Designing a minibinder for a bacterial ACT domain-containing protein

Target sequence: MLILTAVGPDKPGMAHALAQILFESGCNIEDTTMTRLSGQFSMILVVEPPAAVTAEELTMRTGALRLSHGLVVDVVEAIESPTELEEAPRYMLTAYGPENTGLLARLTGVLSELQVNVTDVQTRVASAGTVYVMFLEVELPSGLSREVLESKLQQSAPDLQVSLRAIDEETL

Starting binder sequence: DFDDFFEAFDDWYSDLWDEFEEILDEFVDAIDNNGDFEDVFEEVADDYVRLKYLFRRGRRDFRRALRELRRRR

This is the structural model for those sequences.
């Protein structure tokens, strides 16, 4: 099982170009996710290659996409994680405060100390560049309540306005 | 076929992402207009959660369709 990561300009055909190489290589795409940021496209794929196709071979085959599409692809062997990922409560965390260097690093530093996993990050600048807005998707470990998380964030980053909303697949 | 499938997926994904960007922009605009953070957060949070669900569902449907395409080889 291999993990591929791809980053390049957000233009039509980027996901297709990568998927085509994988398909022609006999790979099975087991899972994928994509995101967009500031005119950039990124993609993570879980791939099962045929026995004859190595990570090095896929690196070589996908490497051409840098010149043809501006797409940078990295290929690594998958590390078995605990795989019980869907068990953790997930939250939308939004924060905003004065624009300065390191706000995201401070926020994620607090999250790391509390063993909170960050699964998505979106940021914006508002008010003519004076306000920084952050949108995170996070997974809380067992035993950590949203109230404790909110309290710790208030203590460690009192210059941020923070809110949390539970993400529930059934709300839709 | 394979090409048509990925083109449709790319189009769907781009459309959903554009809607997601609009929701994030709505939050920012409300802050710029001196909106109360809690009121703004509650207003857009339902849409945010809905879009995250649609992203996950679309990814699941994509995986299923890829398995079907591979079986036809």
């Amino acid at each position: 099982m291999l993990i591929l990561t791809a980053v390049g300009p957000d233009k039509p055909g980027m996901a297709h170009a990568l998927a085509q190489i994988l398909f022609e290589s006999g790979c099975n795409i087991e899972d994928t996710t994509m995101t967009r940021l500031s005119g950039q496209f990124s993609m993570i794929l879980v791939v099962e290659p045929p026995a004859a196709v190595t990570a090095e071979e896929l690196t070589m085959r996908t490497g051409a996409l840098r010149l043809s599409h501006g797409l940078v692809v990295d290929v690594v062997e998958a590390i078995e994680s605990p795989t019980e990922l869907e068990e953790a409560p997930r939250y939308m965390l939004t924060a905003y405060g004065p624009e300065n260097t390191g706000l995201l690093a401070r926020l994620t530093g607090v999250l790391s100390e509390l063993q909170v996993n960050v699964t998505d990050v979106q940021t914006r600048v508002a008010s003519a560049g004076t306000v920084y807005v952050m949108f995170l998707e996070v997974e809380l470990p067992s035993g950590l309540s949203r109230e404790v998380l909110e309290s710790k964030l208030q203590q460690s980053a009192p210059d941020l306005q923070v809110s949390l909303r539970a993400i529930d697949e059934e709300t839709l | 076929d394979f090409d048509d499938f990925f083109e449709a997926f790319d189009d769907w994904y781009s459309d959903l992402w554009d809607e997601f960007e609009e929701i994030l922009d709505e939050f920012v605009d409300a802050i710029d207009n001196n909106g109360d953070f809690e009121d703004v957060f509650e207003e857009v949070a339902d849409d945010y959660v809905r879009l995250k669900y649609l992203f996950r569902r679309g990814r699941r449907d994509f995986r299923r369709a890829l398995r079907e395409l591979r079986r036809r080889r």

All structures and outcomes here are computational predictions of the interface, not measurements.

1. What follows from mutating binder arginine 59 to glutamate? Prediction: Binding is essentially unchanged, so the starting sequence remains the parent, the best design so far. In helix 2, Arg59 forms a salt bridge with target Asp31 and hydrogen-bonds to the Thr32 backbone. Glutamate instead bonds to target Thr33 and the Met34 backbone, which may compensate.

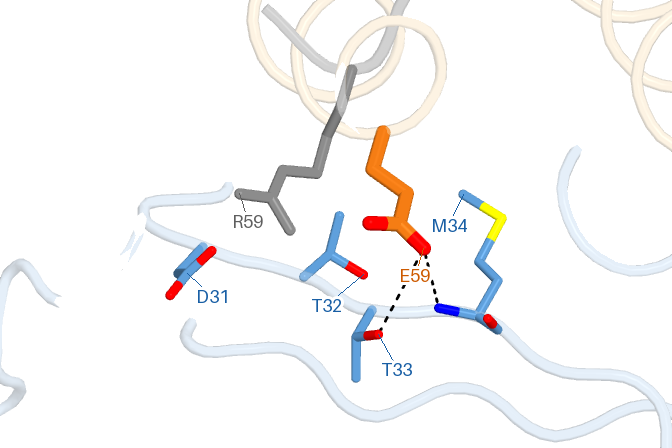
Arginine 59 to glutamate near target Asp31, Thr32, Thr33 and Met34, with the old side chain gray, the new one orange and target residues blue. Each close-up shows one of several predicted models, with close polar atoms joined by dashes; the discussion ignores those that don't recur across predictions.

2. How does the binder fare with tryptophan 17 to glutamate and leucine 24 to phenylalanine, both in helix 1? Prediction: It matches the parent in silico. Glu17 loses tryptophan's packing against target Arg36 but keeps the backbone bond there and adds a hydrogen bond to Thr33's neighbor along the strand, Thr35. Phe24 covers target Gln122, Arg124 and Phe135, as leucine does.

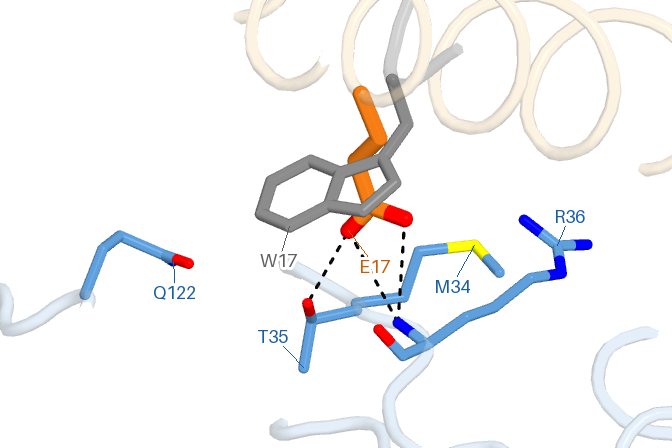
Tryptophan 17 to glutamate beside target Met34, Thr35, Arg36 and Gln122.

3. What about aspartate 25 to asparagine in helix 1? Prediction: The complex is about as stable as before. The neutral amide gives up a salt bridge and only grazes target Arg124, suggesting that this charge pair is dispensable.

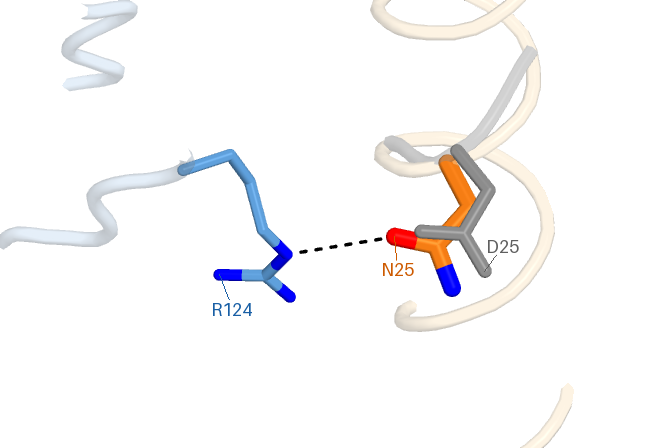
Aspartate 25 to asparagine beside target Arg124.

4. What happens with phenylalanine 2 to histidine and tryptophan 17 to proline? Prediction: The design severely underperforms in silico, with no reliable binding position. In the parent, Phe2 rests on target Gln20 and Phe23, and Trp17 on Thr35 and Arg36. Proline may disrupt helix 1, though neither mutation is tested alone.

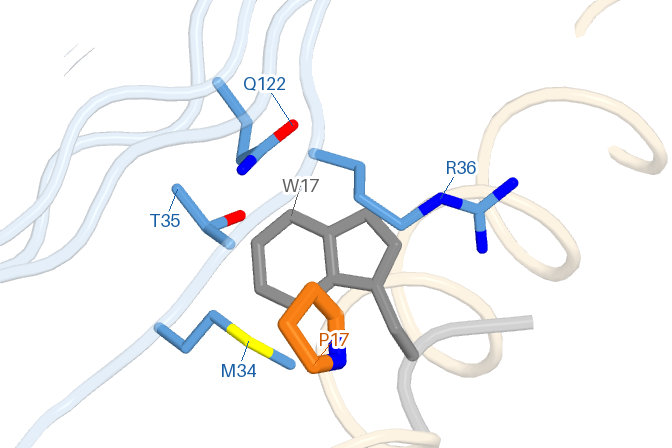
Tryptophan 17 to proline near target Met34, Thr35, Arg36 and Gln122.

5. Does phenylalanine 20 to glutamine alter binding? Prediction: There is no appreciable change. The helix 1 ring lies against target Gln122, which glutamine scarcely reaches, so this packing seems to contribute little.

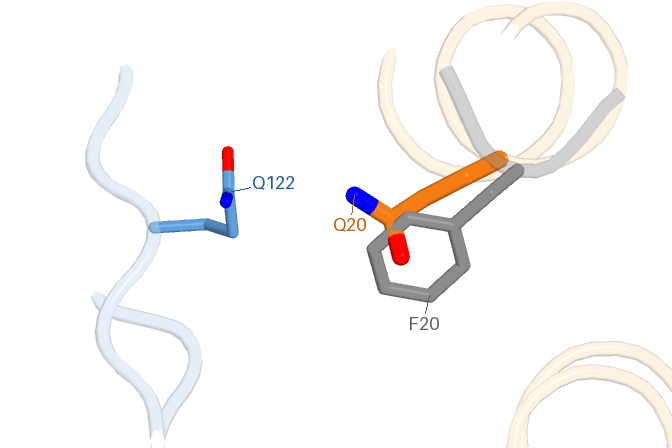
Phenylalanine 20 to glutamine beside target Gln122.

6. What comes of tyrosine 13 to valine with phenylalanine 41 to tryptophan? Prediction: The pair impairs binding and leaves the binder's placement uncertain. The parent's Tyr13 packs and hydrogen-bonds at target Met34, while Phe41, in helix 2, lies across Met92, Thr94 and Ser163 to Arg165. Valine may be too short, or tryptophan too bulky.

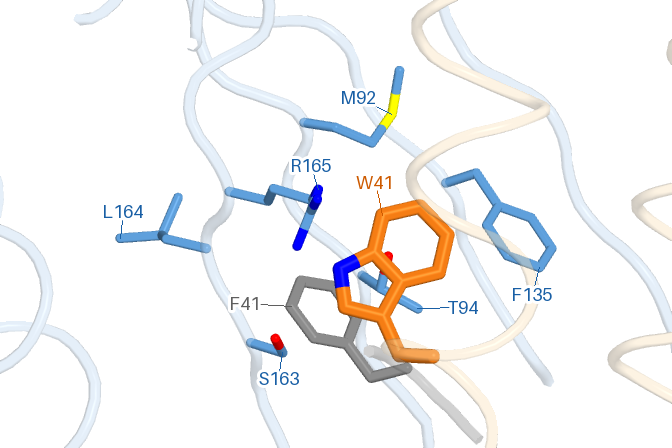
Phenylalanine 41 to tryptophan near target Met92, Thr94, Phe135, Ser163 and Arg165.

7. What does glutamate 38 to proline do? Prediction: The design performs on a par with the parent. A hydrogen bond to target Ser163 disappears, and proline makes no lasting contact. Its position early in helix 2 may make it tolerable, since a helix's first turn needs no backbone NH donors.

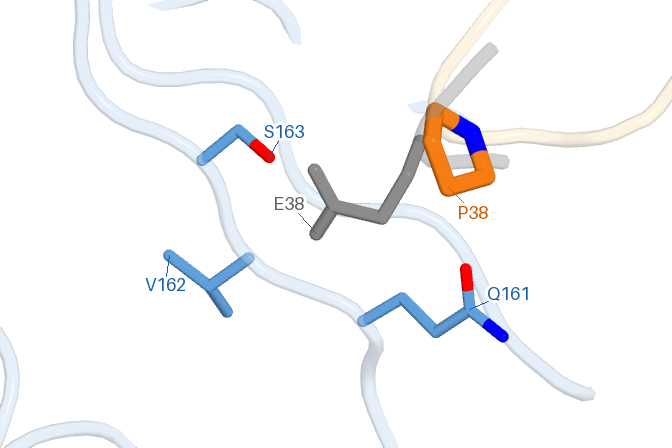
Glutamate 38 to proline near target Gln161, Val162 and Ser163.

8. How do leucine 24 to asparagine and phenylalanine 62 to leucine affect the complex? Prediction: They destabilize it, and no dependable arrangement emerges. Binder Leu24 had covered target Gln122, Arg124 and Phe135, and Phe62 had touched Thr32. A small polar amide plausibly suits the Phe135 patch poorly, but either mutation could be responsible.

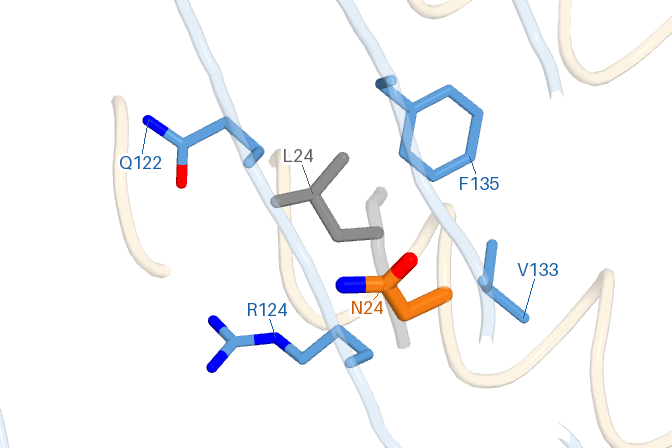
Leucine 24 to asparagine near target Gln122, Arg124, Val133 and Phe135.

9. What is the effect of phenylalanine 9 to aspartate? Prediction: Binding is impaired, and the binder cannot be placed with confidence. Phe9 in helix 1 lies against target Met34. A short, charged side chain probably cannot replace that nonpolar packing.

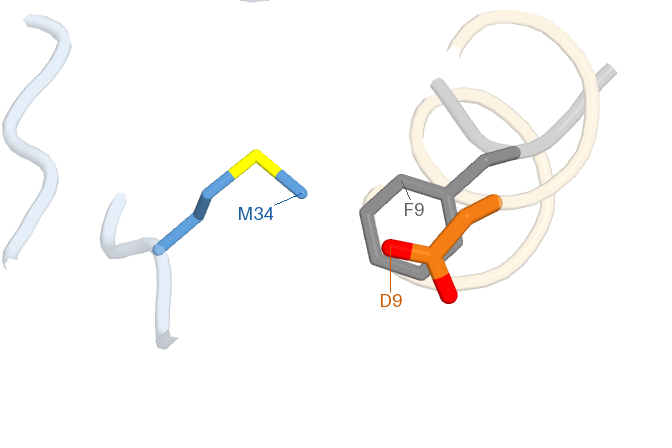
Phenylalanine 9 to aspartate beside target Met34.

10. And phenylalanine 6 to isoleucine, also in helix 1? Prediction: Performance stays level in silico. The ring touches His16 and Ala19 on a target helix. Isoleucine keeps only His16, so the ring appears unnecessary.

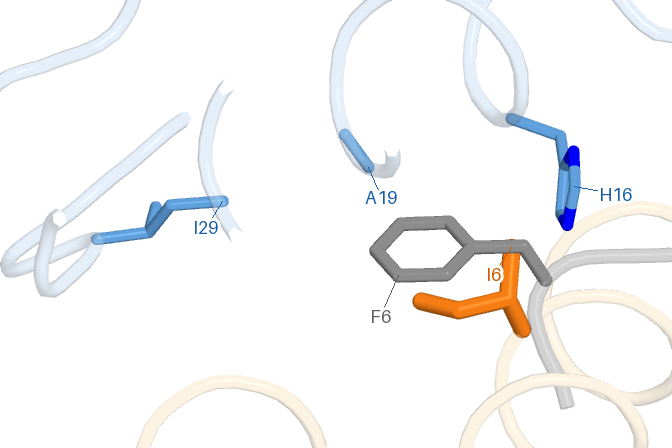
Phenylalanine 6 to isoleucine near target His16, Ala19 and Ile29.

11. What results from aspartate 3 to methionine with arginine 56 to histidine? Prediction: The design outperforms the parent in silico and replaces it. Met3 exchanges a hydrogen bond to target His16 for packing along His16, Ala19 and Gln20. In helix 2, His56 gives up arginine's salt bridge to target Glu169, hydrogen-bonds to Glu137 and still touches Arg90. Broader packing and relief of charge repulsion with Arg90 could both help.

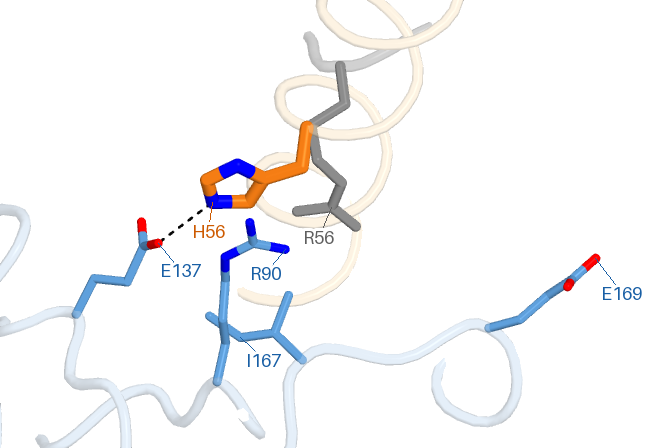
Arginine 56 to histidine among target Arg90, Glu137, Ile167 and Glu169.

12. Where do tyrosine 13 to glutamine and leucine 24 to isoleucine lead? Prediction: Together they improve binding, and both carry forward. Gln13 stays against target Met34 but loses tyrosine's backbone hydrogen bond and Thr33 contact. Ile24 retains target Gln122, Arg124 and Phe135. Binder Trp17, Phe27 and Ile31 gain packing on target Met34, Tyr96 and Val131, respectively, so helix 1 may settle more snugly.

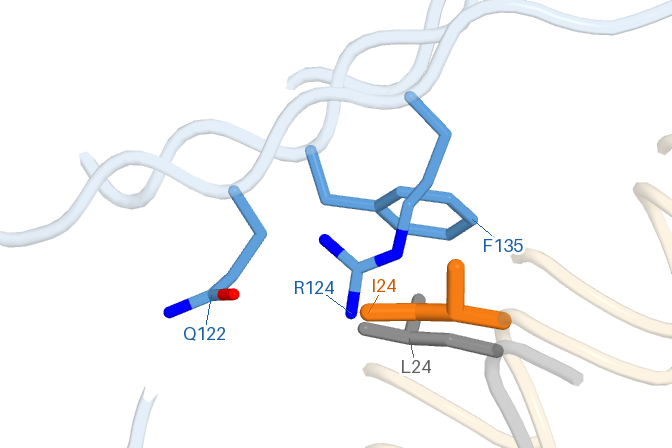
Leucine 24 to isoleucine against target Gln122, Arg124 and Phe135.

13. What does histidine 56 to glutamine do to the complex? Prediction: It is strongly destabilized. Glutamine hydrogen-bonds to target Arg90 but loses histidine's packing and hydrogen bond at Glu137. The earlier arginine also lacked these contacts, suggesting that reaching Glu137 matters, beyond simply removing positive charge.

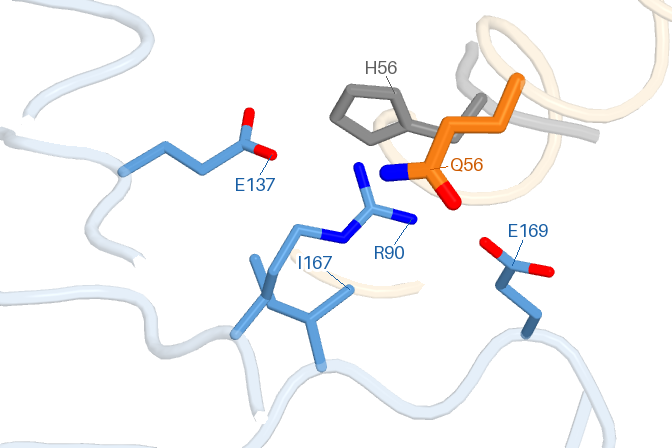
Histidine 56 to glutamine among target Arg90, Glu137, Ile167 and Glu169.

14. How does phenylalanine 6 to aspartate fare alongside glutamate 7 to serine? Prediction: Binding holds roughly steady. Asp6 loses the ring's packing on target Ala15, Ala19, Ile29 and Met43, and Ser7 drops a hydrogen bond to target His16. The contacts do not explain why this costs so little, though position 6 also tolerated isoleucine.

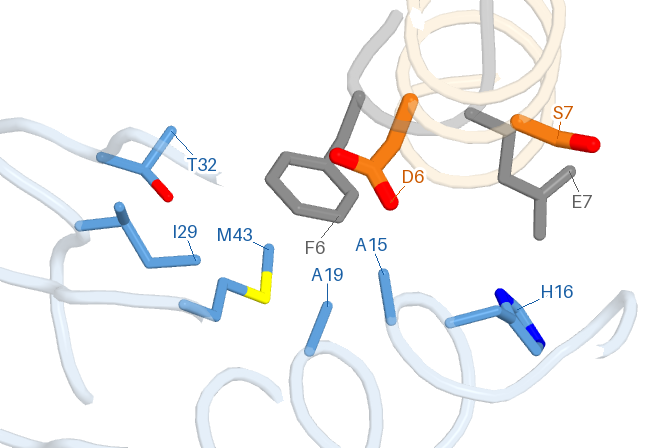
Phenylalanine 6 to aspartate and glutamate 7 to serine near target Ala15, His16, Ala19, Ile29 and Met43.

15. What follows from glutamate 38 to aspartate and tyrosine 53 to glutamine? Prediction: The design ties with the parent in silico. Asp38 hydrogen-bonds to target Tyr96, which glutamate only brushes. Gln53 trades packing on target Leu172 for Glu169 and adds a bond to the Ile167 backbone. These helix 2 exchanges may balance out.

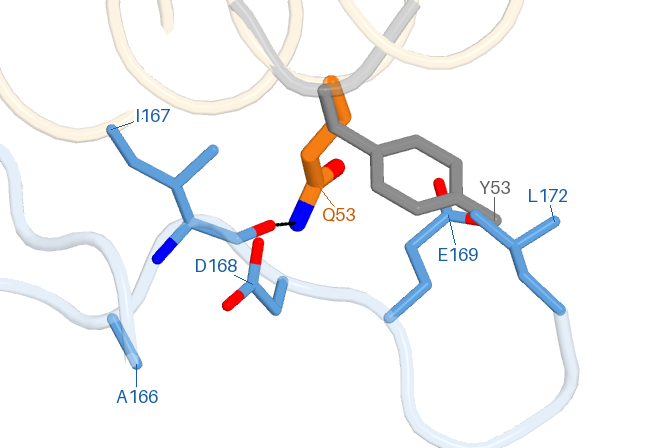
Tyrosine 53 to glutamine near target Ile167, Glu169 and Leu172.

16. What happens with phenylalanine 41 to leucine and lysine 52 to histidine? Prediction: The pair destabilizes the complex. Phe41 spans target Thr94 to Tyr96 and Gln161 to Ser163, whereas leucine reaches only Thr94. His52 hydrogen-bonds to target Glu137 but loses lysine's salt bridges to Asp120 and Glu137. Either loss could account for the result.

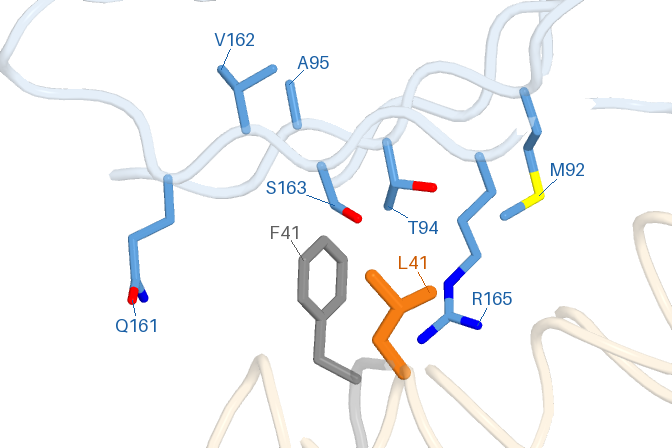
Phenylalanine 41 to leucine near target Thr94, Ala95, Gln161, Val162 and Ser163.

17. What about tyrosine 48 to glutamate with arginine 70 to leucine, both in helix 2? Prediction: The design underperforms in silico. Glu48 keeps target Phe135 but loses Met92, putting a charge against a nonpolar patch. Leu70 still touches target Asn28 but cannot keep arginine's salt bridge to Glu30. Both changes may contribute.

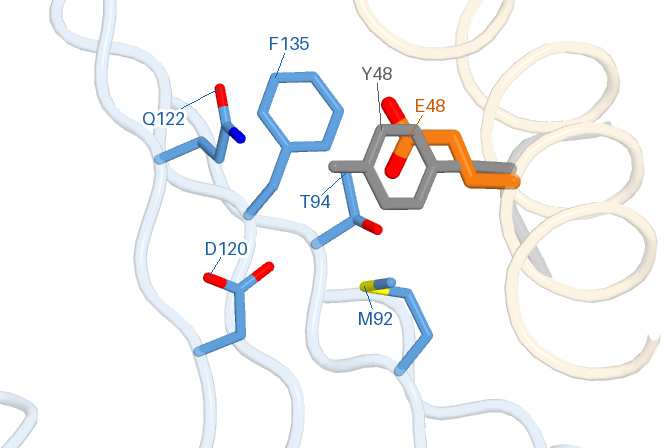
Tyrosine 48 to glutamate near target Met92, Asp120 and Phe135.

18. How does phenylalanine 37 to valine affect binding? Prediction: Binding improves, and the mutation is kept. Both side chains pack against target Tyr96 from early in helix 2, so the contacts do not explain the gain. The smaller valine may simply fit more easily.

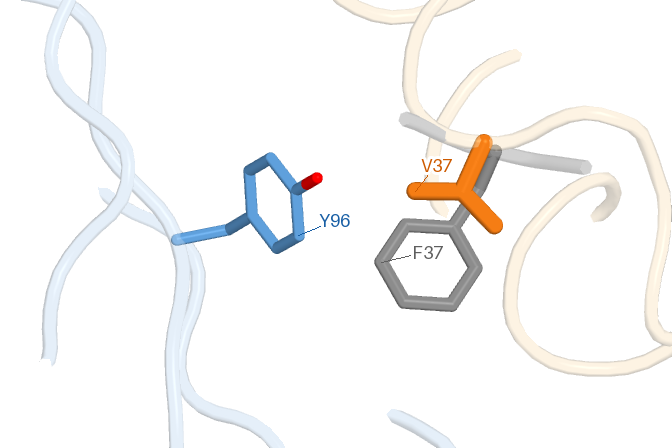
Phenylalanine 37 to valine beside target Tyr96.

The best design carries Met3, Gln13, Ile24, Val37 and His56. It far outperforms the starting binder in silico, with a confidently predicted interface.

Final binder sequence: DFMDFFEAFDDWQSDLWDEFEEIIDEFVDAIDNNGDVEDVFEEVADDYVRLKYLFHRGRRDFRRALRELRRRR

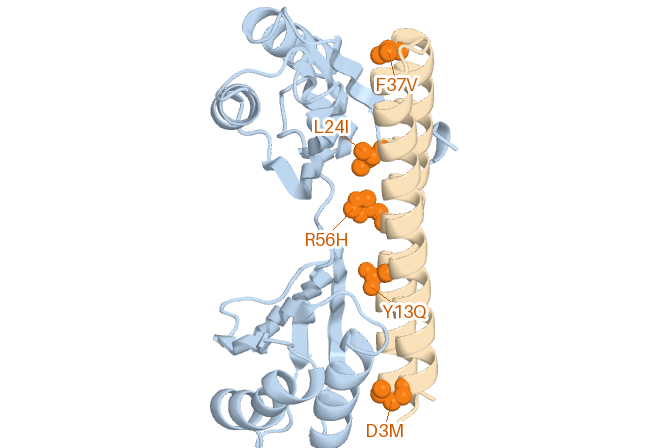
The final complex, with the target pale blue, the binder pale orange and side chains that differ from the start as orange spheres.

The predictions favor nonpolar packing across the target's strands. Single mutations support phenylalanine over aspartate at binder position 9, and valine over phenylalanine at 37. Paired mutations suggest a hydrophobic residue at 24 and tyrosine at 48 over target Phe135, with phenylalanine at 41 spanning the strands around target Thr94 and Ser163. Methionine at binder position 3, against the target's His16 helix, and glutamine at 13, against target Met34, are favored only as members of pairs.

Among polar contacts, the predictions most clearly favor binder His56 reaching target Glu137 beside Arg90. Binder Lys52, bridging target Asp120 and Glu137, and Arg70, near target Asn28 and Glu30, also appear worth keeping. Binder positions 6, 7, 20, 25, 38, 53 and 59 tolerate the mutations tried.

The clearest choices to avoid for predicted binding are aspartate at binder position 9 and glutamine at 56. On the less certain evidence of pairs, the predictions also discourage proline in the middle of helix 1, asparagine at 24, glutamate at 48, and a larger or smaller replacement for Phe41.